The surface this nanobody covers is mostly helical, a mix of small hydrophobic side chains and polar or charged ones, with loop at its edge. It belongs to the target, a bacterial peptidase A2 domain-containing protein, possibly shown here as a single domain.

Target: MQIELEAPPATASRVFAEPPVWQAMLDRHCELFTEMIPGSAVGFVPRTGSGIQPGKHVAGLVDSGSDVAMMRWMADGSGMVASVEPYPGFQGARVDLLFVADDVALAVMHASLDGDTLSSIKRLIRQGNIMFFVLRTKFELQDAGYEEFLDTLGLAFLGACR

Starting nanobody: EVQLVESGGGLVRAGGSLRLSCAASLRSSSLTALGVGWFRQDPGKEREFVAAIYFSRGSTSYPDSVKGRFTISKDNARNAVYLQMNNLKPEDTAVYYCAVLVFNSATDRYRFYWGQGTQVTVSS

Computed backbone of the complex, before any changes:
């Protein structure tokens, strides 16, 4: 009997790699982040267990917490600082961008940390394994210095006037 | 195409050990294996993540339920990945699945490929 499909779901709780490993990757790309206003932040959450479904519009999302982790990258003026915290729900996350990763994306992000992680994330966004929500206006993102970072992820249209 | 061969399952008493193996054969030069995971499933339940090894760094990951008892490793000479399961408990009884994470450079896509599963039964 065949009981698996090509991409069966993993268990609900998914953990990211340890923050120091992510920090090393972010430090290799620090030039993308040095122009970001301190306090600027992006978040990553697993799709499974987060309450976030493909095709949901931002206005239709239920603002509820869950027992999944969120990885935060926060600008400090010299780069991004990685941390992991409980996911507090969509509005409580206090990020400018929220990335939602399925099980394939979580595994690829782990696998790519000593290589070109940002290129892998770009591919995952294009393939649909990472969906994302923009929680600031175009002008707010431009003013906060997101342009090079967004361009690297293939999201330059969000930062616009280029 | 990817071919997966799992082995090593069986019946063992509580407190015993088993070693599962997973070998993947990638049939195209466009395919790259990025890592191997082990998952298990009880009848009527969702699959549970058990262990992963990521090839670029050799890093491993485990949930708390098996940490300290299970070890995933790669044998480059045999091109195989092993799951060493020690101090087995009746609640470890499940079908265990190997999954290979593959990047296809011809399509620029990532995908899991799954084995057929191997039964592990732990008796008290």
């Amino acid at each position: 009997m065949q009981i698996e499909l090509e991409a069966p779901p993993a268990t609900a709780s998914r953990v990211f790699a340890e923050p120091p490993v992510w920090q090393a990757m972010l430090d290799r790309h620090c030039e993308l982040f040095t122009e970001m206003i301190p306090g600027s932040a992006v978040g990553f959450v697993p799709r499974t267990g987060s309450g976030i479904q493909p095709g949901k519009h931002v206005a239709g999302l239920v603002d509820s917490g869950s027992d999944v982790a969120m990885m935060r990258w926060m600008a400090d003026g010299s780069g991004m600082v990685a941390s992991v915290e409980p996911y507090p729900g969509f509005q409580g996350a206090r990020v400018d961008l929220l990335f939602v990763a399925d099980d394939v994306a979580l595994a690829v992000m782990h696998a790519s940390l000593d290589g070109d992680t940002l290129s892998s994330i770009k591919r995952l966004i294009r393939q649909g394994n990472i969906m994302f929500f923009v929680l600031r206006t175009k002008f707010e993102l431009q003013d906060a210095g997101y342009e090079e970072f967004l361009d690297t992820l293939g999201l330059a249209f969000l930062g616009a006037c280029r | 195409e990817v071919q997966l061969v799992e082995s090593g399952g069986g019946l063992v008493r509580a407190g015993g050990s088993l070693r599962l193996s997973c070998a993947a054969s990638l049939r195209s030069s466009s395919l790259t294996a990025l890592g191997v995971g082990w998952f298990r499933q009880d009848p009527g339940k969702e699959r549970e993540f058990v262990a992963a090894i990521y090839f670029s760094r050799g890093s491993t990951s485990y949930p708390d339920s098996v940490k300290g008892r299970f070890t995933i490793s790669k044998d480059n000479a045999r091109n195989a990945v092993y799951l060493q399961m020690n101090n087995l408990k009746p609640e470890d009884t499940a079908v265990y699945y190997c999954a290979v994470l593959v990047f296809n450079s011809a399509t620029d896509r990532y995908r899991f490929y799954w084995g057929q599963g191997t039964q592990v039964t732990v008796s008290s």

Every structure and every shift in binding described here is a computed prediction, and none has been measured. Numbering runs sequentially along each chain, without an antibody scheme.

At the start, the binder's CDR2 meets target A107, H110, A111 and D114, while its CDR3 reaches from target D103 and V104 across to R123 and Q127. Each candidate changes the binder and is compared with the template, the best design so far.

Would you expect Y54->H with R109->L to help the binder engage the target? No, the pair is predicted to hinder it severely. In the template, Y54 in CDR2 rests against target A107, H110 and A111, and R109 in CDR3 against target Q127. The candidate cannot be placed reliably, and neither change can be blamed alone.

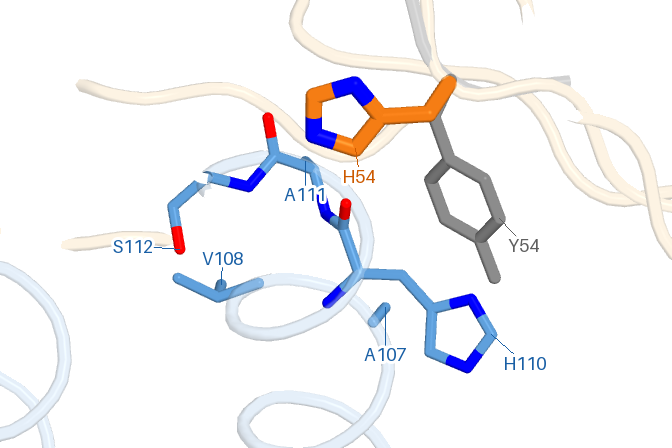
Y54->H laid onto the template's pose near target A107, H110 and A111, with the old side chain gray, the new one orange and target residues blue. Dashes in these pictures mark polar contacts in a single prediction; only those that persist from model to model count as bonds in the text.

Do S56->H and R57->G in CDR2 make a gain-of-affinity pair? No, they reduce predicted affinity. S56 hydrogen-bonds to target D114 and the backbone of A111, whereas histidine only leans on D114. Glycine gives up most of arginine's contact with D114. A weaker hold on this target loop may explain the result.

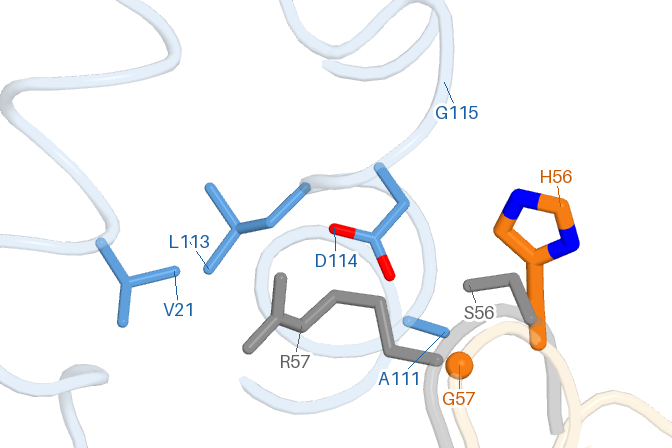
S56->H and R57->G beside target A111, L113 and D114.

Is R57->Y with F103->Q deleterious to binding? Yes, severely so in the model. Tyrosine keeps contact with target D114, adds L113 and hydrogen-bonds to the H110 backbone. In CDR3, however, glutamine only grazes target R123, which the phenylalanine lay against. The binder shifts, and its Y110 loses a hydrogen bond to target S120. New contacts evidently need not mean a better design.

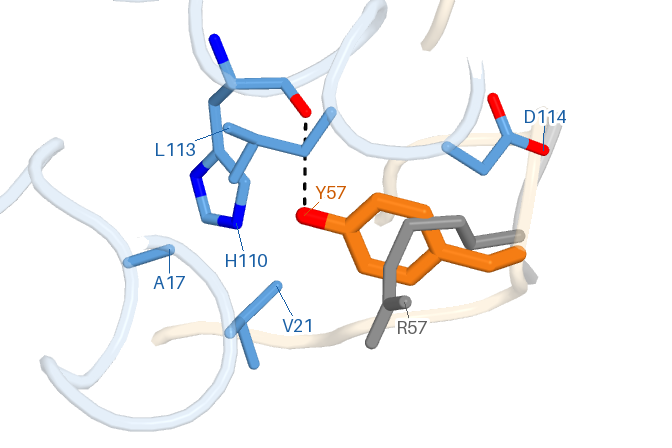
R57->Y near target H110, L113 and D114.

Does the F103->L candidate bind less well than the template? Yes, it is predicted to bind less well. Leucine is hydrophobic too, but makes no lasting contact with the target. A flat aromatic ring can lie along an arginine, which may be why phenylalanine suits target R123.

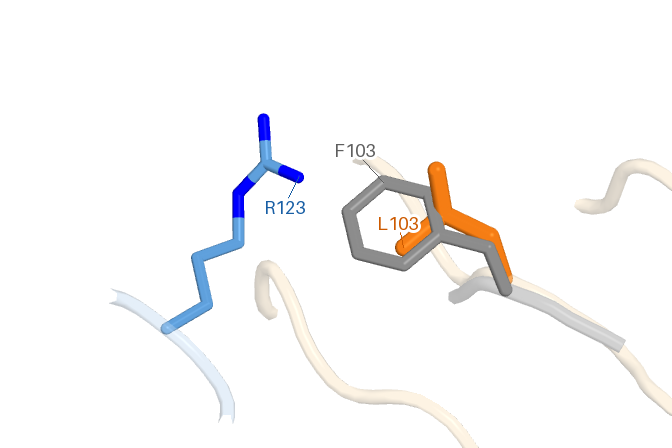
F103->L beside target R123.

What is the expected binding outcome of F112->V? Probably improved binding, and this candidate becomes the template. The CDR3 phenylalanine touches target D103, V104 and A107, while valine just brushes V104. The pose shifts, so removing bulk may let the rest of the binder settle better.

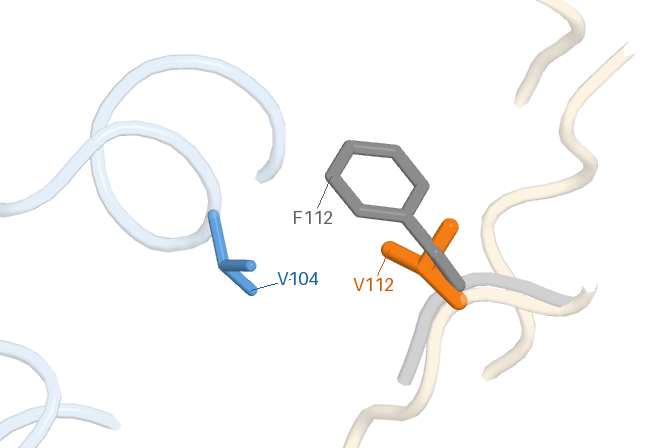
F112->V near target V104, with the old binder laid onto the new pose.

Would you expect F103->N to help engagement? No, it is predicted to hinder it badly. A short polar amide replaces the ring lying against target R123, and no dependable pose emerges. Asparagine presumably offers too little surface to do the ring's job.

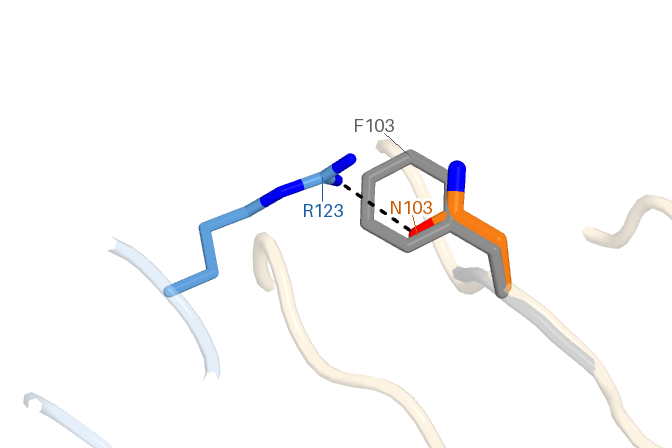
F103->N beside target R123.

Does F103->I with D108->E bring a gain of affinity? No, predicted affinity falls sharply. In the template, F103 contacts target R123, and its CDR3 neighbour D108 forms salt bridges with target R123 and R126. Glutamate keeps the charge but is longer, and isoleucine has no ring. The candidate's placement is uncertain, and the two effects cannot be separated.

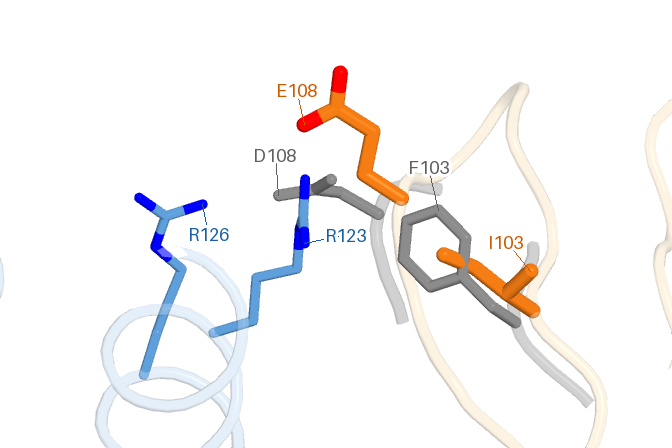
F103->I and D108->E laid onto the template's pose near target R123 and R126.

Is S61->Q deleterious to binding? No, it is predicted to be advantageous, and it joins the template. This CDR2 serine scarcely reaches target R14. The longer glutamine hydrogen-bonds to the R14 backbone and lies against R14 and target H110. The pose shifts, and binder F49 also meets R14. Extra reach with a polar tip seems to suit this edge of the site.

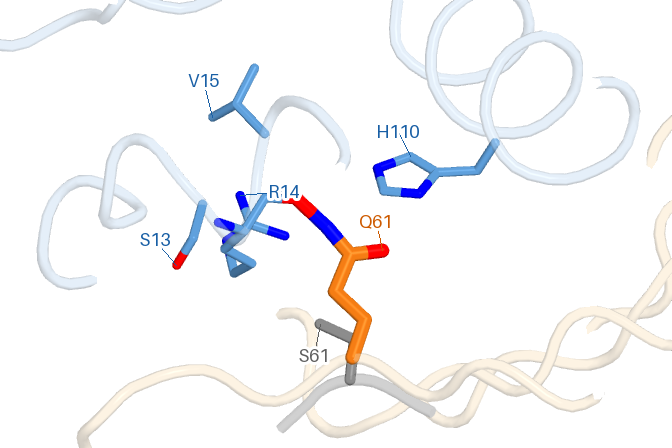
S61->Q near target R14, V15 and H110.

Does the V112->L candidate bind less well than the template? Yes, far less well by prediction. Leucine makes fuller contact with target V104 than valine does, so the contacts alone do not explain the loss. Since phenylalanine also fares worse than valine here, limited room is a reasonable inference.

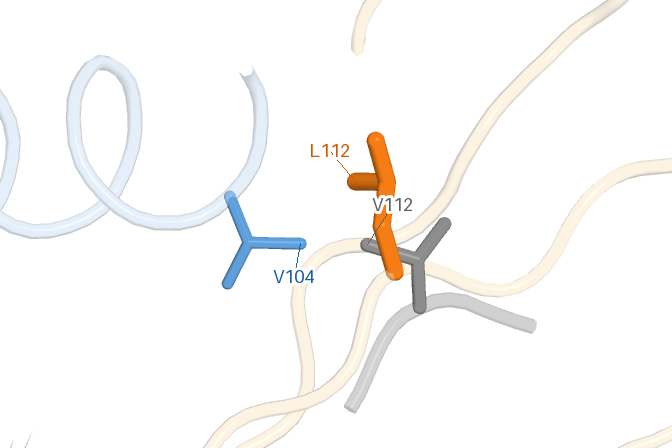
V112->L beside target V104.

What is the expected outcome of R57->I with R111->D? Probably improved binding, and both changes enter the template. R57 touches target V21 and D114; isoleucine keeps only D114 but adds a hydrogen bond to it through the binder backbone. Binder S59 gains a hydrogen bond to target H110, while F49 leaves target R14 and S56 loses its bond to the target A111 backbone. Position 111 in CDR3 has no steady target contact before or after, yet the credit cannot be assigned to either change.

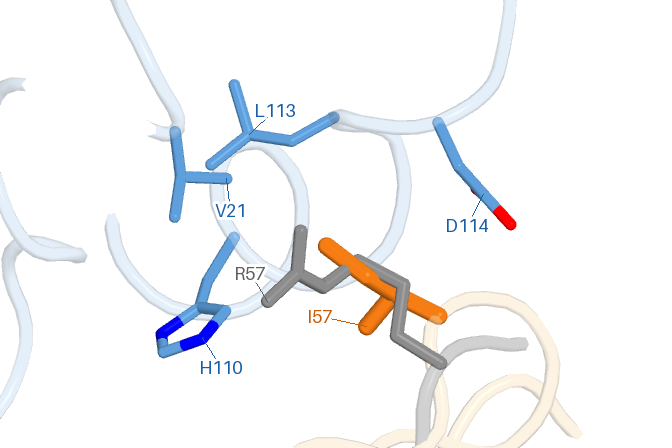
R57->I near target V21, H110 and D114.

Would you expect L101->V to help the binder engage the target? No, it should hinder engagement greatly, according to the prediction. At this CDR3 position both side chains touch target A107 and V108, so the partners give no explanation. The shorter valine may fill the hydrophobic patch less snugly.

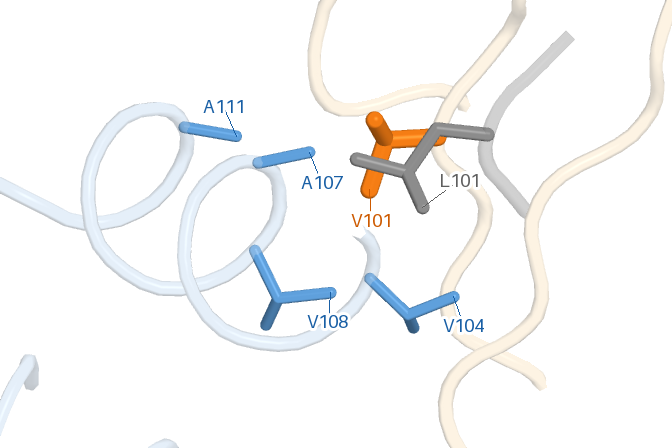
L101->V beside target A107 and V108.

Is Q61->S a gain-of-affinity change? No, it lowers predicted affinity. Restoring serine removes the hydrogen bond to the target R14 backbone and the contact with target H110. The pose shifts, and binder I57 loses its backbone bond to target D114. This supports the idea that glutamine's reach matters.

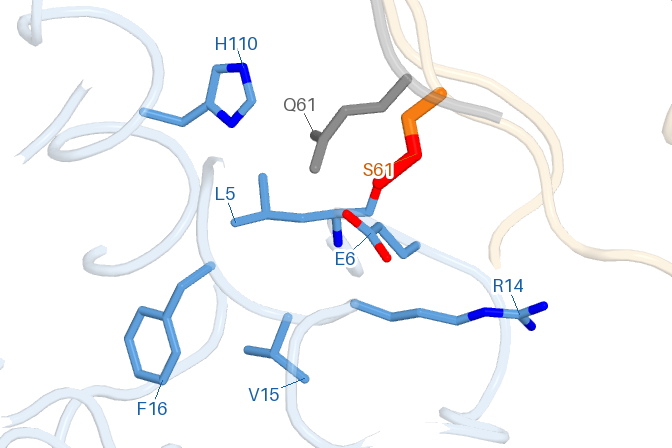
Q61->S near target R14, V15 and H110.

Is F103->P deleterious to binding? Yes, it is predicted to be highly deleterious. The aromatic contact with target R123 is removed, and no trustworthy pose is found. Proline also restricts the backbone and may distort CDR3.

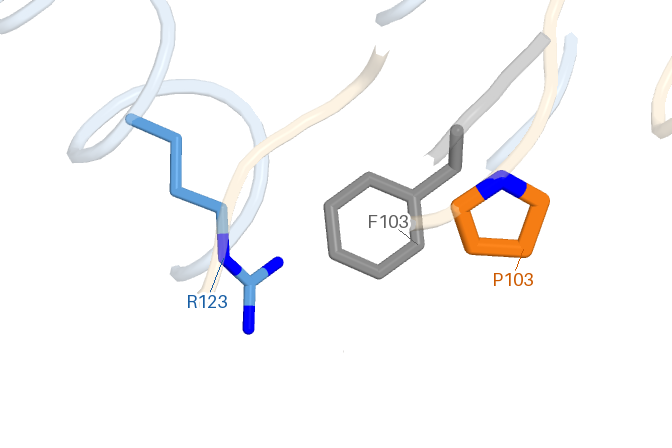
F103->P beside target R123.

Does the Y54->W candidate bind less well than the template? Yes, its modelled binding is far weaker. Tryptophan keeps target A107 and H110 but loses A111. The binder shifts, and its I57 backbone no longer bonds to target D114. The larger ring system probably fits poorly where tyrosine sits.

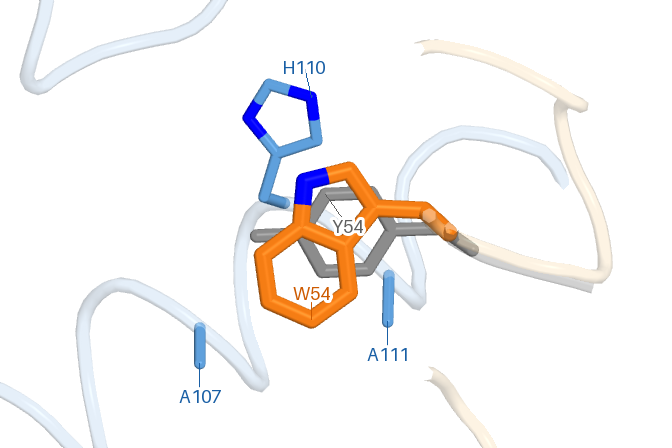
Y54->W beside target A107, H110 and A111.

What is the expected binding outcome of Y54->Q? Probably much diminished binding. The binder takes a different pose, with glutamine hydrogen-bonding to the backbone of target F132 and V134 and touching F133 and V134. Tyrosine's fit against target A107, H110 and A111 appears to help fix the original position.

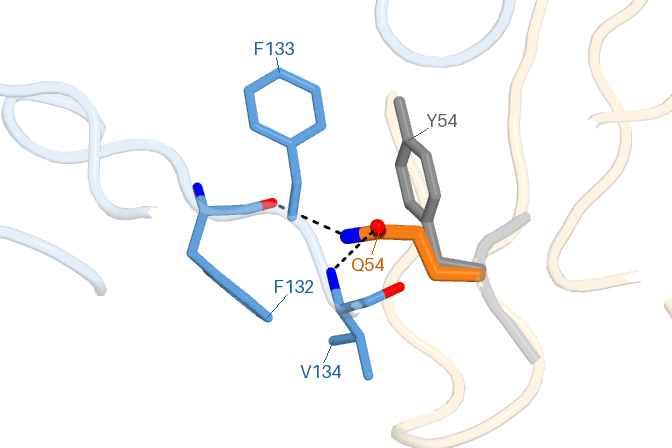
Y54->Q near target F132, F133 and V134, with the old binder laid onto the new pose.

Would you expect I57->S with R109->K to help engagement? No, the pair is predicted to hinder it. Serine retains the contact and backbone bond with target D114, and lysine still meets target Q127, but the pose shifts. Binder D64 gains a salt bridge with target R14, which also comes near the like charge of binder K67. Binder S59 and Y110 lose hydrogen bonds to target H110 and R123 respectively, and binder V112 leaves target V104. These indirect losses may matter, though neither change is tested alone.

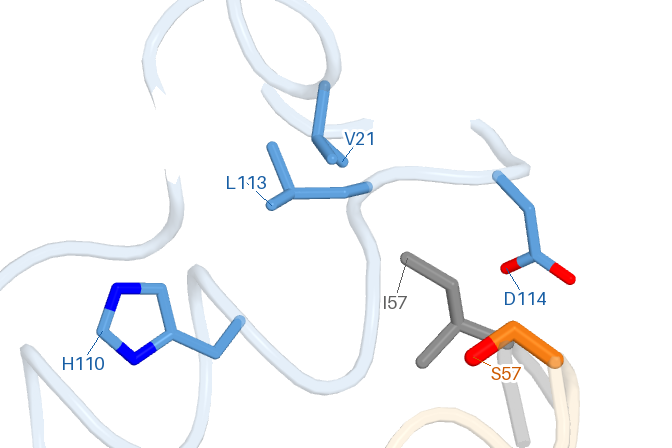
I57->S near target H110, L113 and D114.

The best design overall carries F112->V, S61->Q, R57->I and R111->D. It is predicted to bind far better than the starting nanobody, and its interface is modelled with confidence.

Final nanobody: EVQLVESGGGLVRAGGSLRLSCAASLRSSSLTALGVGWFRQDPGKEREFVAAIYFSIGSTQYPDSVKGRFTISKDNARNAVYLQMNNLKPEDTAVYYCAVLVFNSATDRYDVYWGQGTQVTVSS

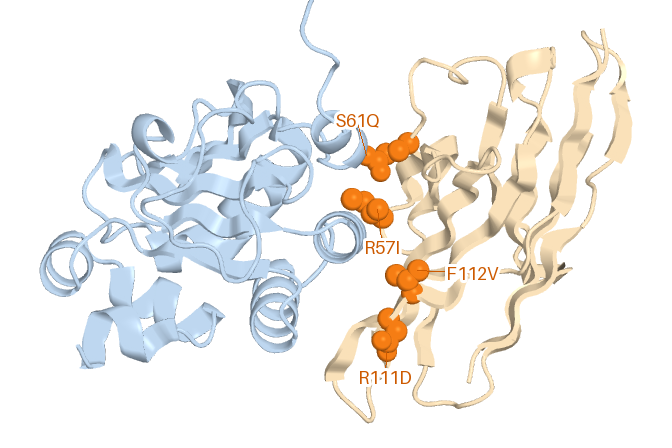
The final complex, with the target pale blue, the binder pale orange and side chains that differ from the start as orange spheres.

The predictions favor a close fit against the target's helical surface: binder Y54 on target A107, H110 and A111, binder L101 on target A107 and V108, and a small valine at binder 112 beside target V104. Around target R123 they favor the ring of binder F103. Nearby, binder D108 pairs with target R123 and R126, and binder Y110 spans target V108, S120, R123, L124 and Q127, although neither is changed on its own.

In CDR2, the favored design has glutamine at 61 reaching the target R14 backbone, S59 bonding to target H110, and S56 and the I57 backbone holding target D114. Isoleucine at 57 and aspartate at 111 are supported only as a pair. The predictions argue against replacing Y54 or F103, shortening L101 or Q61, and adding bulk at 112, even when the new side chain appears to make more contact.